The surface this antibody covers is made mostly of strands and loops, with an exposed tryptophan and phenylalanine flanked by charged and polar side chains. It belongs to the HTH LytTR-type domain of the sensory transduction protein LytT from Bacillus anthracis.

Target sequence: LALPIEESIVLVNIEDIVYVGLVDGKVTVKTVRETYVTHDTLVILEKKLPQASFMRVHRSFIANINHITEIQPWFNSTYNLIMKEGSKVPVSRTYAKELKKLLRI

Starting antibody Fv: VH: QVQLVQSGAEVKKPGASVKVSCKGSGYNFTSSWIHWVRQAPGQRLEWIGEIYPRTGKAYYNQKFKGRVTLTVDISASTAYMELSSLRSEDTAVYYCARNVVIGGTTTVIAVWGQGTLVTVSS VL: DVVMTQSPLSLPVTPGEPASISCRSSQSLDDPDLLLVLNWYLQKPGQSPQLLIYGISNRFSGVPDRFSGSGSGTDFTLKISRVEAEDVGVYYCMQASPTSATFGQGTKVEIK

Modelled complex:
Amino acid sequence: LALPIEESIVLVNIEDIVYVGLVDGKVTVKTVRETYVTHDTLVILEKKLPQASFMRVHRSFIANINHITEIQPWFNSTYNLIMKEGSKVPVSRTYAKELKKLLRI
Amino acid sequence: QVQLVQSGAEVKKPGASVKVSCKGSGYNFTSSWIHWVRQAPGQRLEWIGEIYPRTGKAYYNQKFKGRVTLTVDISASTAYMELSSLRSEDTAVYYCARNVVIGGTTTVIAVWGQGTLVTVSS
Amino acid sequence: DVVMTQSPLSLPVTPGEPASISCRSSQSLDDPDLLLVLNWYLQKPGQSPQLLIYGISNRFSGVPDRFSGSGSGTDFTLKISRVEAEDVGVYYCMQASPTSATFGQGTKVEIK
Repeated sequence: LALPIEESIVLVNIEDIVYVGLVDGKVTVKTVRETYVTHDTLVILEKKLPQASFMRVHRSFIANINHITEIQPWFNSTYNLIMKEGSKVPVSRTYAKELKKLLRI
Repeated sequence: QVQLVQSGAEVKKPGASVKVSCKGSGYNFTSSWIHWVRQAPGQRLEWIGEIYPRTGKAYYNQKFKGRVTLTVDISASTAYMELSSLRSEDTAVYYCARNVVIGGTTTVIAVWGQGTLVTVSS
Repeated sequence: DVVMTQSPLSLPVTPGEPASISCRSSQSLDDPDLLLVLNWYLQKPGQSPQLLIYGISNRFSGVPDRFSGSGSGTDFTLKISRVEAEDVGVYYCMQASPTSATFGQGTKVEIK
């Protein structure tokens, strides 16, 4: 995956991407090793990422399904995802039904 | 009966650090989030941050980021909050609290430690 | 940040009479994607906070039915239908999001 970062383009292995999210108003790509802030939008990244492995789970977050280790009930009948490298990714009520169906739960 | 037991009161000088402990028992410590909340005299409750024991991953109120560190020791079933560069405004009772899942569908912060008074004075 | 504002800040009551506490949030809690929660806590004198109401209107386990919560949007209310002596203390509303929690100033309920 090619990510425009400041004045360069960084090549990131798609399998290493944990999530893509809006963090402090900036589009952030979290990998198992590092965190990148990119100029690409969530909409652009959603289209670039393979749909078999990545799913929008929140207005502000796209999760790598292959990195999910836990699905926890959270506040207001929502969920958290715990990812393999330890990150917490929120699941909004809007996306929870589709996520459960995809994971057969 | 008592699931969260905190360390005793502390008196510190400005510029020092304090580390408060919170020992969990009678529940699955590894799978339950621990929150830290403080209350200055006559003031509202103020959330400091949270930590998930299984991963050791902590999240902080931005107000405290850079001065607070949350950690856990799974083998001792104990969570810790360390606050550095203490000021007189940090005088407060510090609580740990944990999540409880209700009906398998929602989570609340429902079980609280007894609180630890930290006094910062010159 | 979501600011929670309570009124009144002090509420002297007579046992057996009703009491009502108001809480207002600076942002609407109705947005399903913001994942905001409105809970109520009681802190009795010398004790840690205890959960009374979660999700606006649900009583936590062991909470008497004289406590009820209601509201939507930015305006929320805790009612005590008949105040008992054991109900004295400071009542807090709280909102929680995936990244933070914010408490109101508290309402001190005490016997006249």

All structures and outcomes here come from comparing computed models, and none is measured. Antibody residues are always marked heavy or light and are numbered sequentially along each chain; all other residues are the target's. Each design is compared with the parent sequence, meaning the best one so far.

Heavy Val101, in CDR-H3, rests against target Pro73. Does heavy V101M improve binding to the target?

Prediction: No, it makes binding worse. Methionine still meets Pro73, but heavy Thr107 loses its hydrogen bond to the Pro73 backbone, and the light Leu36 backbone loses one to Asn76. The longer side chain may disturb the fit of the surrounding loops.

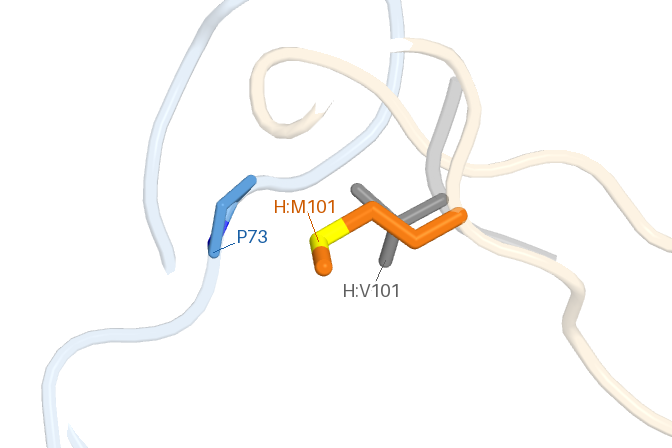
Heavy V101M beside target Pro73, with the old side chain gray, the new one orange and the target's residues blue. Only one of the repeated predictions is pictured each time, with dashes for its possible hydrogen bonds; the discussion ignores those that don't recur across predictions.

Light Leu34, in CDR-L1, only grazes target Arg59. Is the effect of light L34D on affinity positive, negative, or null?

Prediction: Positive. Aspartate forms a salt bridge with Arg59 and a hydrogen bond to His58, although the light Leu36 backbone bond to Asn76 is lost. In this parent sequence, an acid seems to make better use of the basic neighbor than leucine does. The substitution is carried forward.

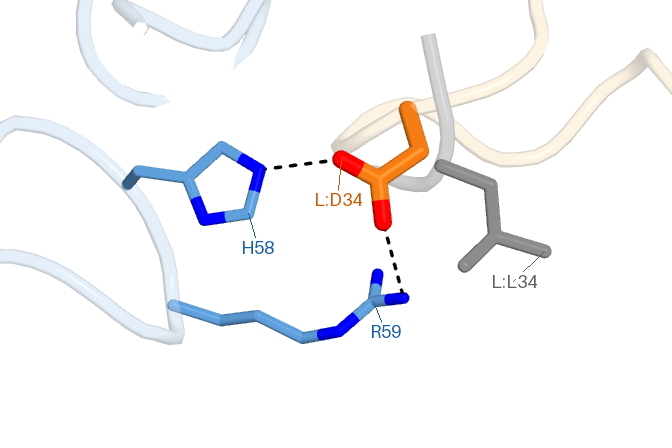
Light L34D with target His58 and Arg59.

Light Pro32, in CDR-L1, brushes target Ser92, Arg93 and Thr94. Would the light P32D design bind less well than the parent sequence?

Prediction: No, about as well. The new aspartate pairs with Arg93, while light Asp34 gives up its hydrogen bond to His58. Gain and loss may cancel, and the parent sequence is unchanged.

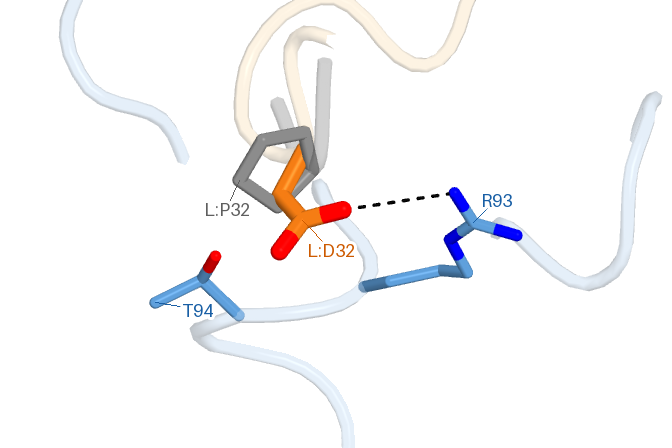
Light P32D with target Arg93 and Thr94.

Heavy Tyr52, in CDR-H2, hydrogen-bonds to target Glu70 and Gln72 and lies against Ile82. Heavy Thr107, in CDR-H3, bonds to the backbone of Pro73 and Trp74 and contacts Trp74 and Phe75. Light Val37, in CDR-L1, touches Asn76. Do heavy Y52V, heavy T107M and light V37N together improve binding?

Prediction: No, they make binding far worse. The complex cannot be modelled reliably, so the new contacts are unknown. Removing an aromatic ring and hydrogen-bonding hydroxyls is a plausible cause, but no single substitution can be blamed.

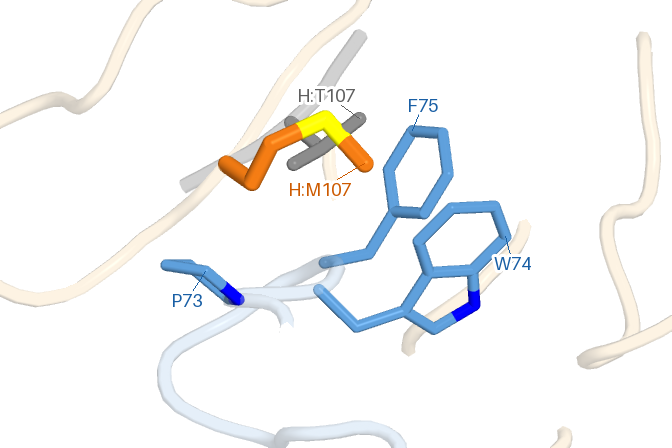
Heavy T107M with target Pro73, Trp74 and Phe75.

Light Ala96, in CDR-L3, sits against target Phe75. Is the effect of light A96S on affinity positive, negative, or null?

Prediction: Null. Serine keeps the Phe75 contact, probably because it is nearly as small as alanine. Elsewhere, hydrogen bonds from the antibody backbone form to Asn76 and Ser77 as others to His58 and Lys88 disappear. Alanine stays.

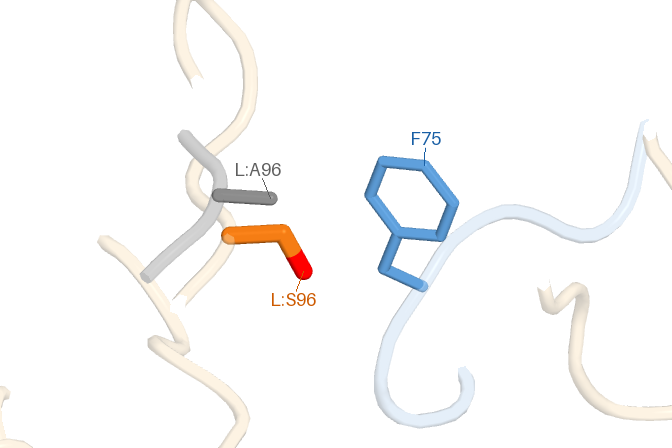
Light A96S with target Phe75.

Light Val37 leans on target Asn76. Would the light V37S design bind less well than the parent sequence?

Prediction: No, it would bind slightly better. Serine makes only faint contact with Phe75 and Asn76, but the light Leu36 backbone regains its bond to Asn76, while the light Asp33 backbone loses one to His58. A smaller residue may let the loop settle a little differently. The substitution joins light L34D in the parent sequence.

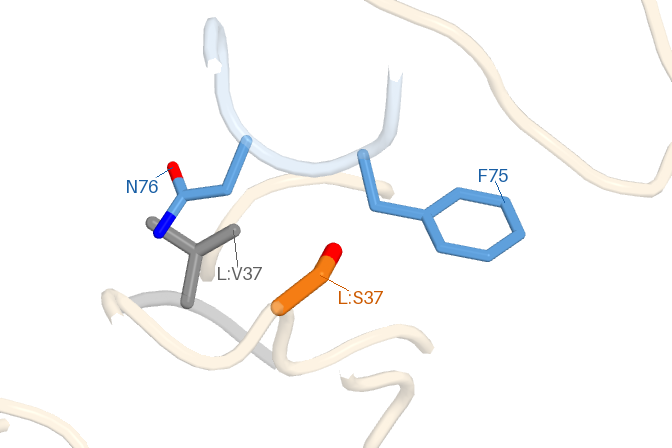
Light V37S with target Phe75 and Asn76, the old antibody laid onto the new pose.

Light Asp34 hydrogen-bonds to target His58 and forms a salt bridge with Arg59. Does light D34K improve binding?

Prediction: No, it makes binding worse. Lysine finds no lasting partner, and light Asp31 and light Asp33 also lose their salt bridges to Arg59. A positive charge probably weakens the attraction between this acidic loop and the arginine.

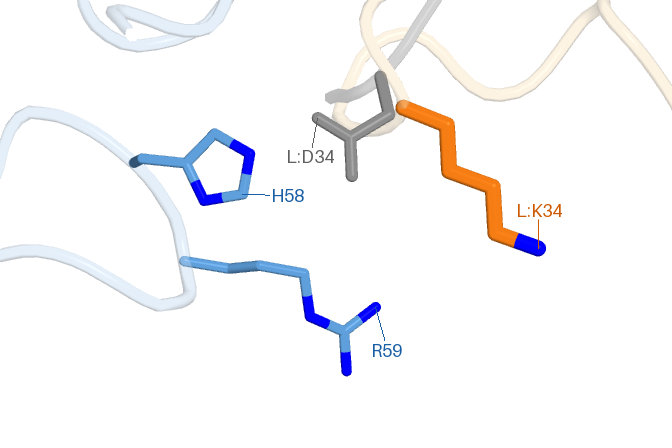
Light D34K with target His58 and Arg59.

Heavy Thr55, in CDR-H2, lies against target Gly86. Is the effect of heavy T55M on affinity positive, negative, or null?

Prediction: Negative. Methionine still touches Gly86, and contacts are even gained elsewhere, including a hydrogen bond from heavy Gln62 to target Asp24. The contacts do not explain the decline.

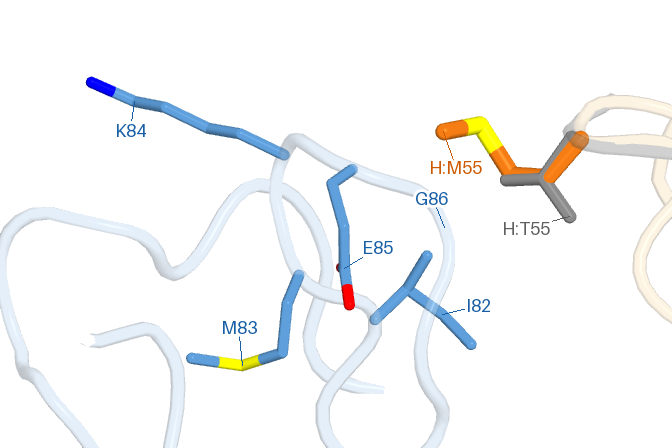
Heavy T55M with the target stretch from Ile82 to Gly86.

Light Asp31, in CDR-L1, forms a salt bridge with target Arg59. Would the light D31E design bind less well than the parent sequence?

Prediction: No, about as well. Glutamate keeps the charge but holds no consistent contact, and light Asp34 also loses its bridge to Arg59. New contacts may compensate: the light Asp33 backbone bonds to Arg59, and light Leu35 meets His58 and Thr78. Aspartate is retained.

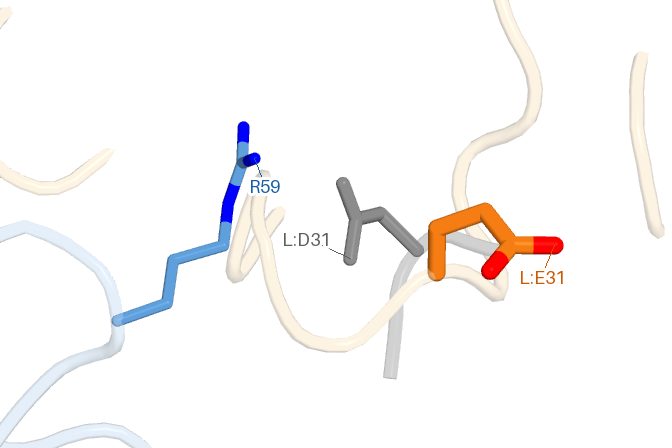
Light D31E with target Arg59.

Heavy Ile109, in CDR-H3, presses against target Phe75. Does heavy I109T improve binding?

Prediction: No, it makes binding slightly worse. Threonine scarcely reaches Phe75, although heavy Asn99 now contacts it, and light Asp34 loses its bridge to Arg59. A smaller, more polar side chain is probably a poorer partner for the aromatic ring.

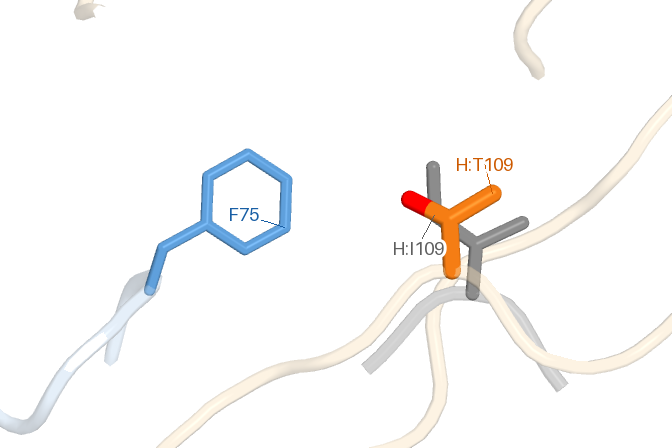
Heavy I109T with target Phe75.

Heavy Asn99, in CDR-H3, has only marginal contact with target Trp74 and Phe75. Is the effect of heavy N99L on affinity positive, negative, or null?

Prediction: Strongly negative. No dependable binding arrangement emerges, and the sparse original contacts do not account for so large an effect. The asparagine may support the shape of CDR-H3 in a way that leucine, lacking the polar amide, cannot.

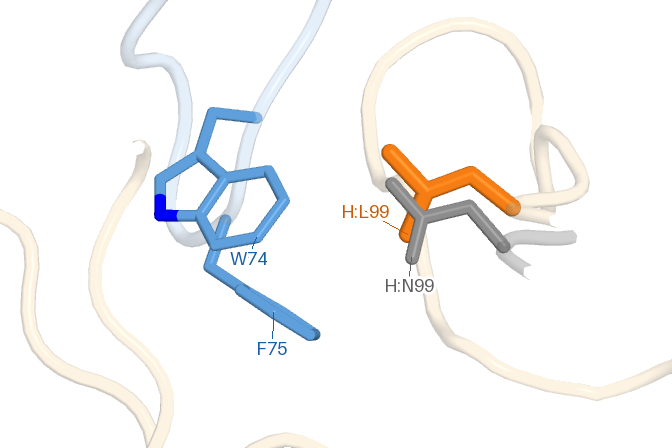
Heavy N99L with target Trp74 and Phe75.

Heavy Glu50, in CDR-H2, forms a salt bridge with target Lys88. Would the heavy E50Q design bind less well than the parent sequence?

Prediction: Yes, less well. Glutamine still reaches Lys88, but through a hydrogen bond alone. Since the two side chains are nearly the same size, the missing negative charge is the likely cause.

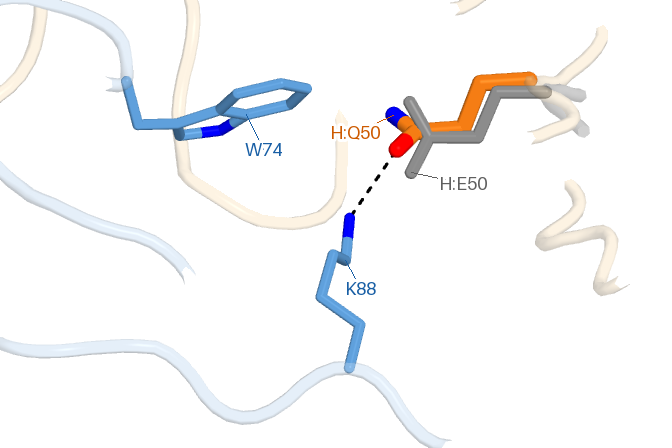
Heavy E50Q with target Trp74 and Lys88.

Light Asp34 engages target His58 and Arg59 in a parent sequence that now carries light Ser37. Does the reversion light D34L improve binding?

Prediction: No, it is roughly neutral. Leucine has no stable contact, and light Asp31 and light Asp33 lose their bridges to Arg59. New contacts from light Leu35 to His58 and Thr78, and from the light Asp33 backbone to His58, may offset this. Aspartate stays, but its earlier advantage over leucine appears to depend on context.

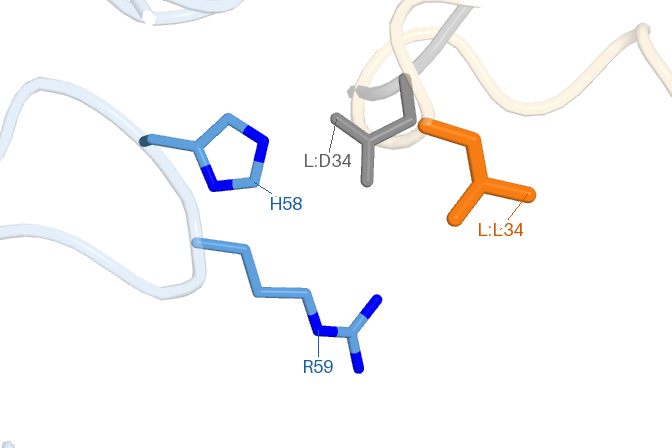
Light D34L with target His58 and Arg59.

Light Asp33, in CDR-L1, lies against target Arg59, forms a salt bridge with it and hydrogen-bonds to Thr94. Is the effect of light D33N on affinity positive, negative, or null?

Prediction: Null. Asparagine stays against Arg59 but makes neither polar interaction. With light Asp31 and light Asp34 nearby, the loop can perhaps spare one charge. The substitution is not kept.

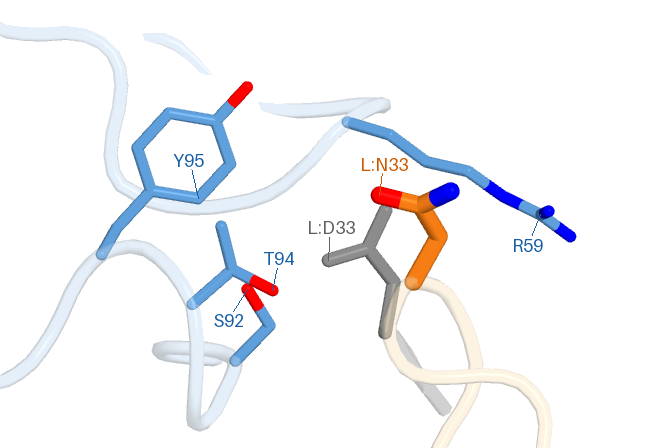
Light D33N with target Arg59, Ser92, Thr94 and Tyr95.

Heavy Lys57, in CDR-H2, just reaches target Gly86. Light Pro32 has similarly slight contact with Thr94, as does light Ser37 with Phe75 and Asn76. Would a design combining heavy K57Y, light P32D and light S37V bind less well than the parent sequence?

Prediction: No, it would bind far better. The antibody shifts on the target. Heavy Tyr57 lies across Glu85, Gly86 and Ser87, light Val37 meets Trp74 and Phe75, and light Asp32 only skims Ser92. Light Leu35 gains a backbone hydrogen bond to Trp74 and a contact with Pro90, heavy Trp33 trades Trp74 for Ile82, and heavy Thr106 loses its bonds to the backbone of Asn76 and Ser77.

Tyrosine may offer a broader packing surface than lysine, and valine may suit the aromatic pair in the shifted arrangement. Earlier, light P32D alone is predicted to be neutral and light Val37 slightly inferior to serine, but heavy K57Y is never tested alone, so the gain belongs to the combination. All three substitutions are carried forward.

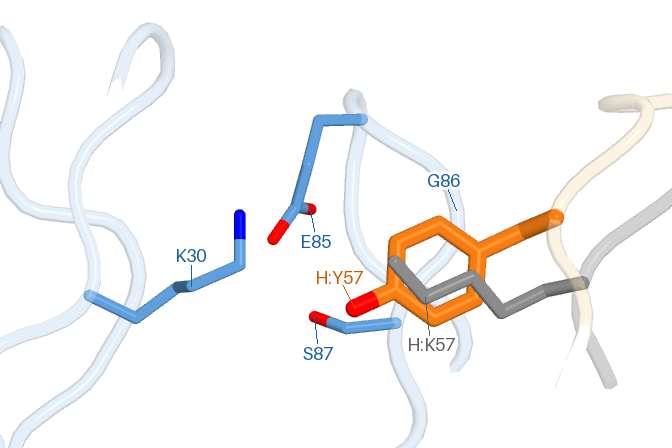
Heavy K57Y with target Lys30, Glu85, Gly86 and Ser87.

Heavy Thr106, in CDR-H3, now rests on target Phe75. Light Leu35, in CDR-L1, contacts His58 and Pro90 and bonds through its backbone to Trp74, which light Ser97, in CDR-L3, only grazes. Do heavy T106Q, light L35H and light S97M together improve binding?

Prediction: No, they are roughly neutral. Heavy Gln106 keeps the Phe75 contact, and light Met97 remains at the fringe of Trp74. Light His35 keeps the backbone bond and the Pro90 contact, leaves His58, fits against Trp74, Thr78 and Ser92, and hydrogen-bonds to the Val91 backbone. The cost of burying a polar ring may offset the added contacts, though the individual effects cannot be separated. The parent sequence stands.

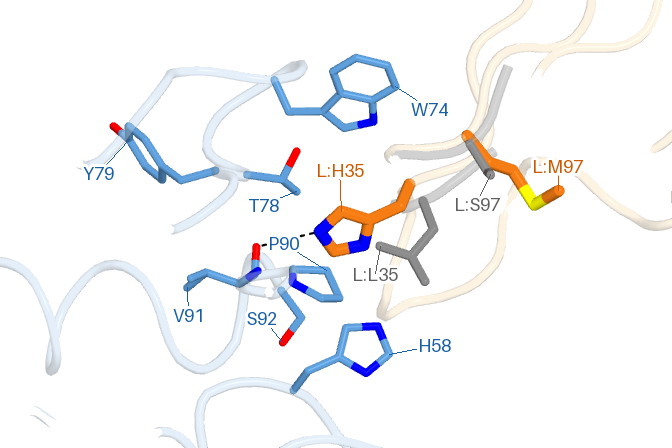
Light L35H and light S97M with target residues including His58, Trp74, Thr78, Pro90, Val91 and Ser92.

The best design overall carries heavy K57Y, light P32D and light L34D, with light Val37 restored. It is predicted to bind far better than the starting antibody, and its interface is modelled with confidence. In it, light Asp34 pairs with target Arg93, leaving Arg59 to light Asp31 and light Asp33.

Final sequence: VH: QVQLVQSGAEVKKPGASVKVSCKGSGYNFTSSWIHWVRQAPGQRLEWIGEIYPRTGYAYYNQKFKGRVTLTVDISASTAYMELSSLRSEDTAVYYCARNVVIGGTTTVIAVWGQGTLVTVSS VL: DVVMTQSPLSLPVTPGEPASISCRSSQSLDDDDDLLVLNWYLQKPGQSPQLLIYGISNRFSGVPDRFSGSGSGTDFTLKISRVEAEDVGVYYCMQASPTSATFGQGTKVEIK

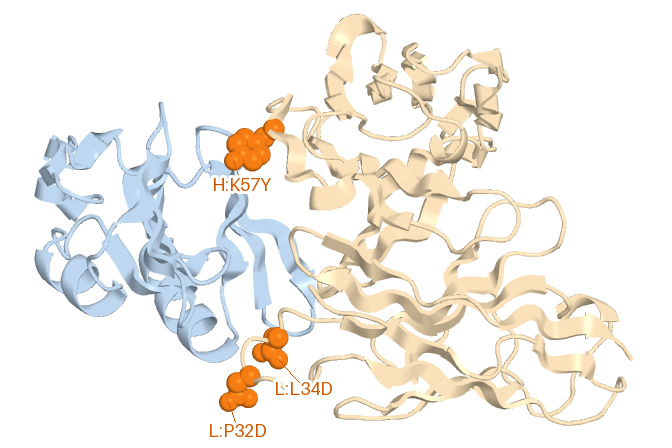
The whole final complex, with the target pale blue, the antibody pale orange and the side chains that differ from the start as orange spheres.

Against this target, the predictions favor aromatic side chains along the strands and the adjoining loop: heavy Trp33 and heavy Tyr52 around Gln72 and Ile82, heavy Tyr59 at Lys88 and, as part of a combination, heavy Tyr57 over Glu85 to Ser87. They also favor complementary charges, with heavy Glu50 facing Lys88, heavy Arg54 facing Glu70 and an acidic CDR-L1 facing Arg59 and Arg93, though individual acids in that loop can be replaced. Around Pro73, Trp74 and Phe75, the preferred model uses the compact side chains of heavy Val101, light Val37, light Ala96 and light Pro98, with heavy Thr107 bonding to the target backbone.

The predictions argue against neutralizing heavy Glu50, putting lysine at light position 34, placing methionine at heavy position 55 or 101, and making heavy Y52V, heavy T107M and light V37N together. They mildly disfavor threonine in place of heavy Ile109, and strongly disfavor leucine in place of heavy Asn99, even though that asparagine hardly touches the target.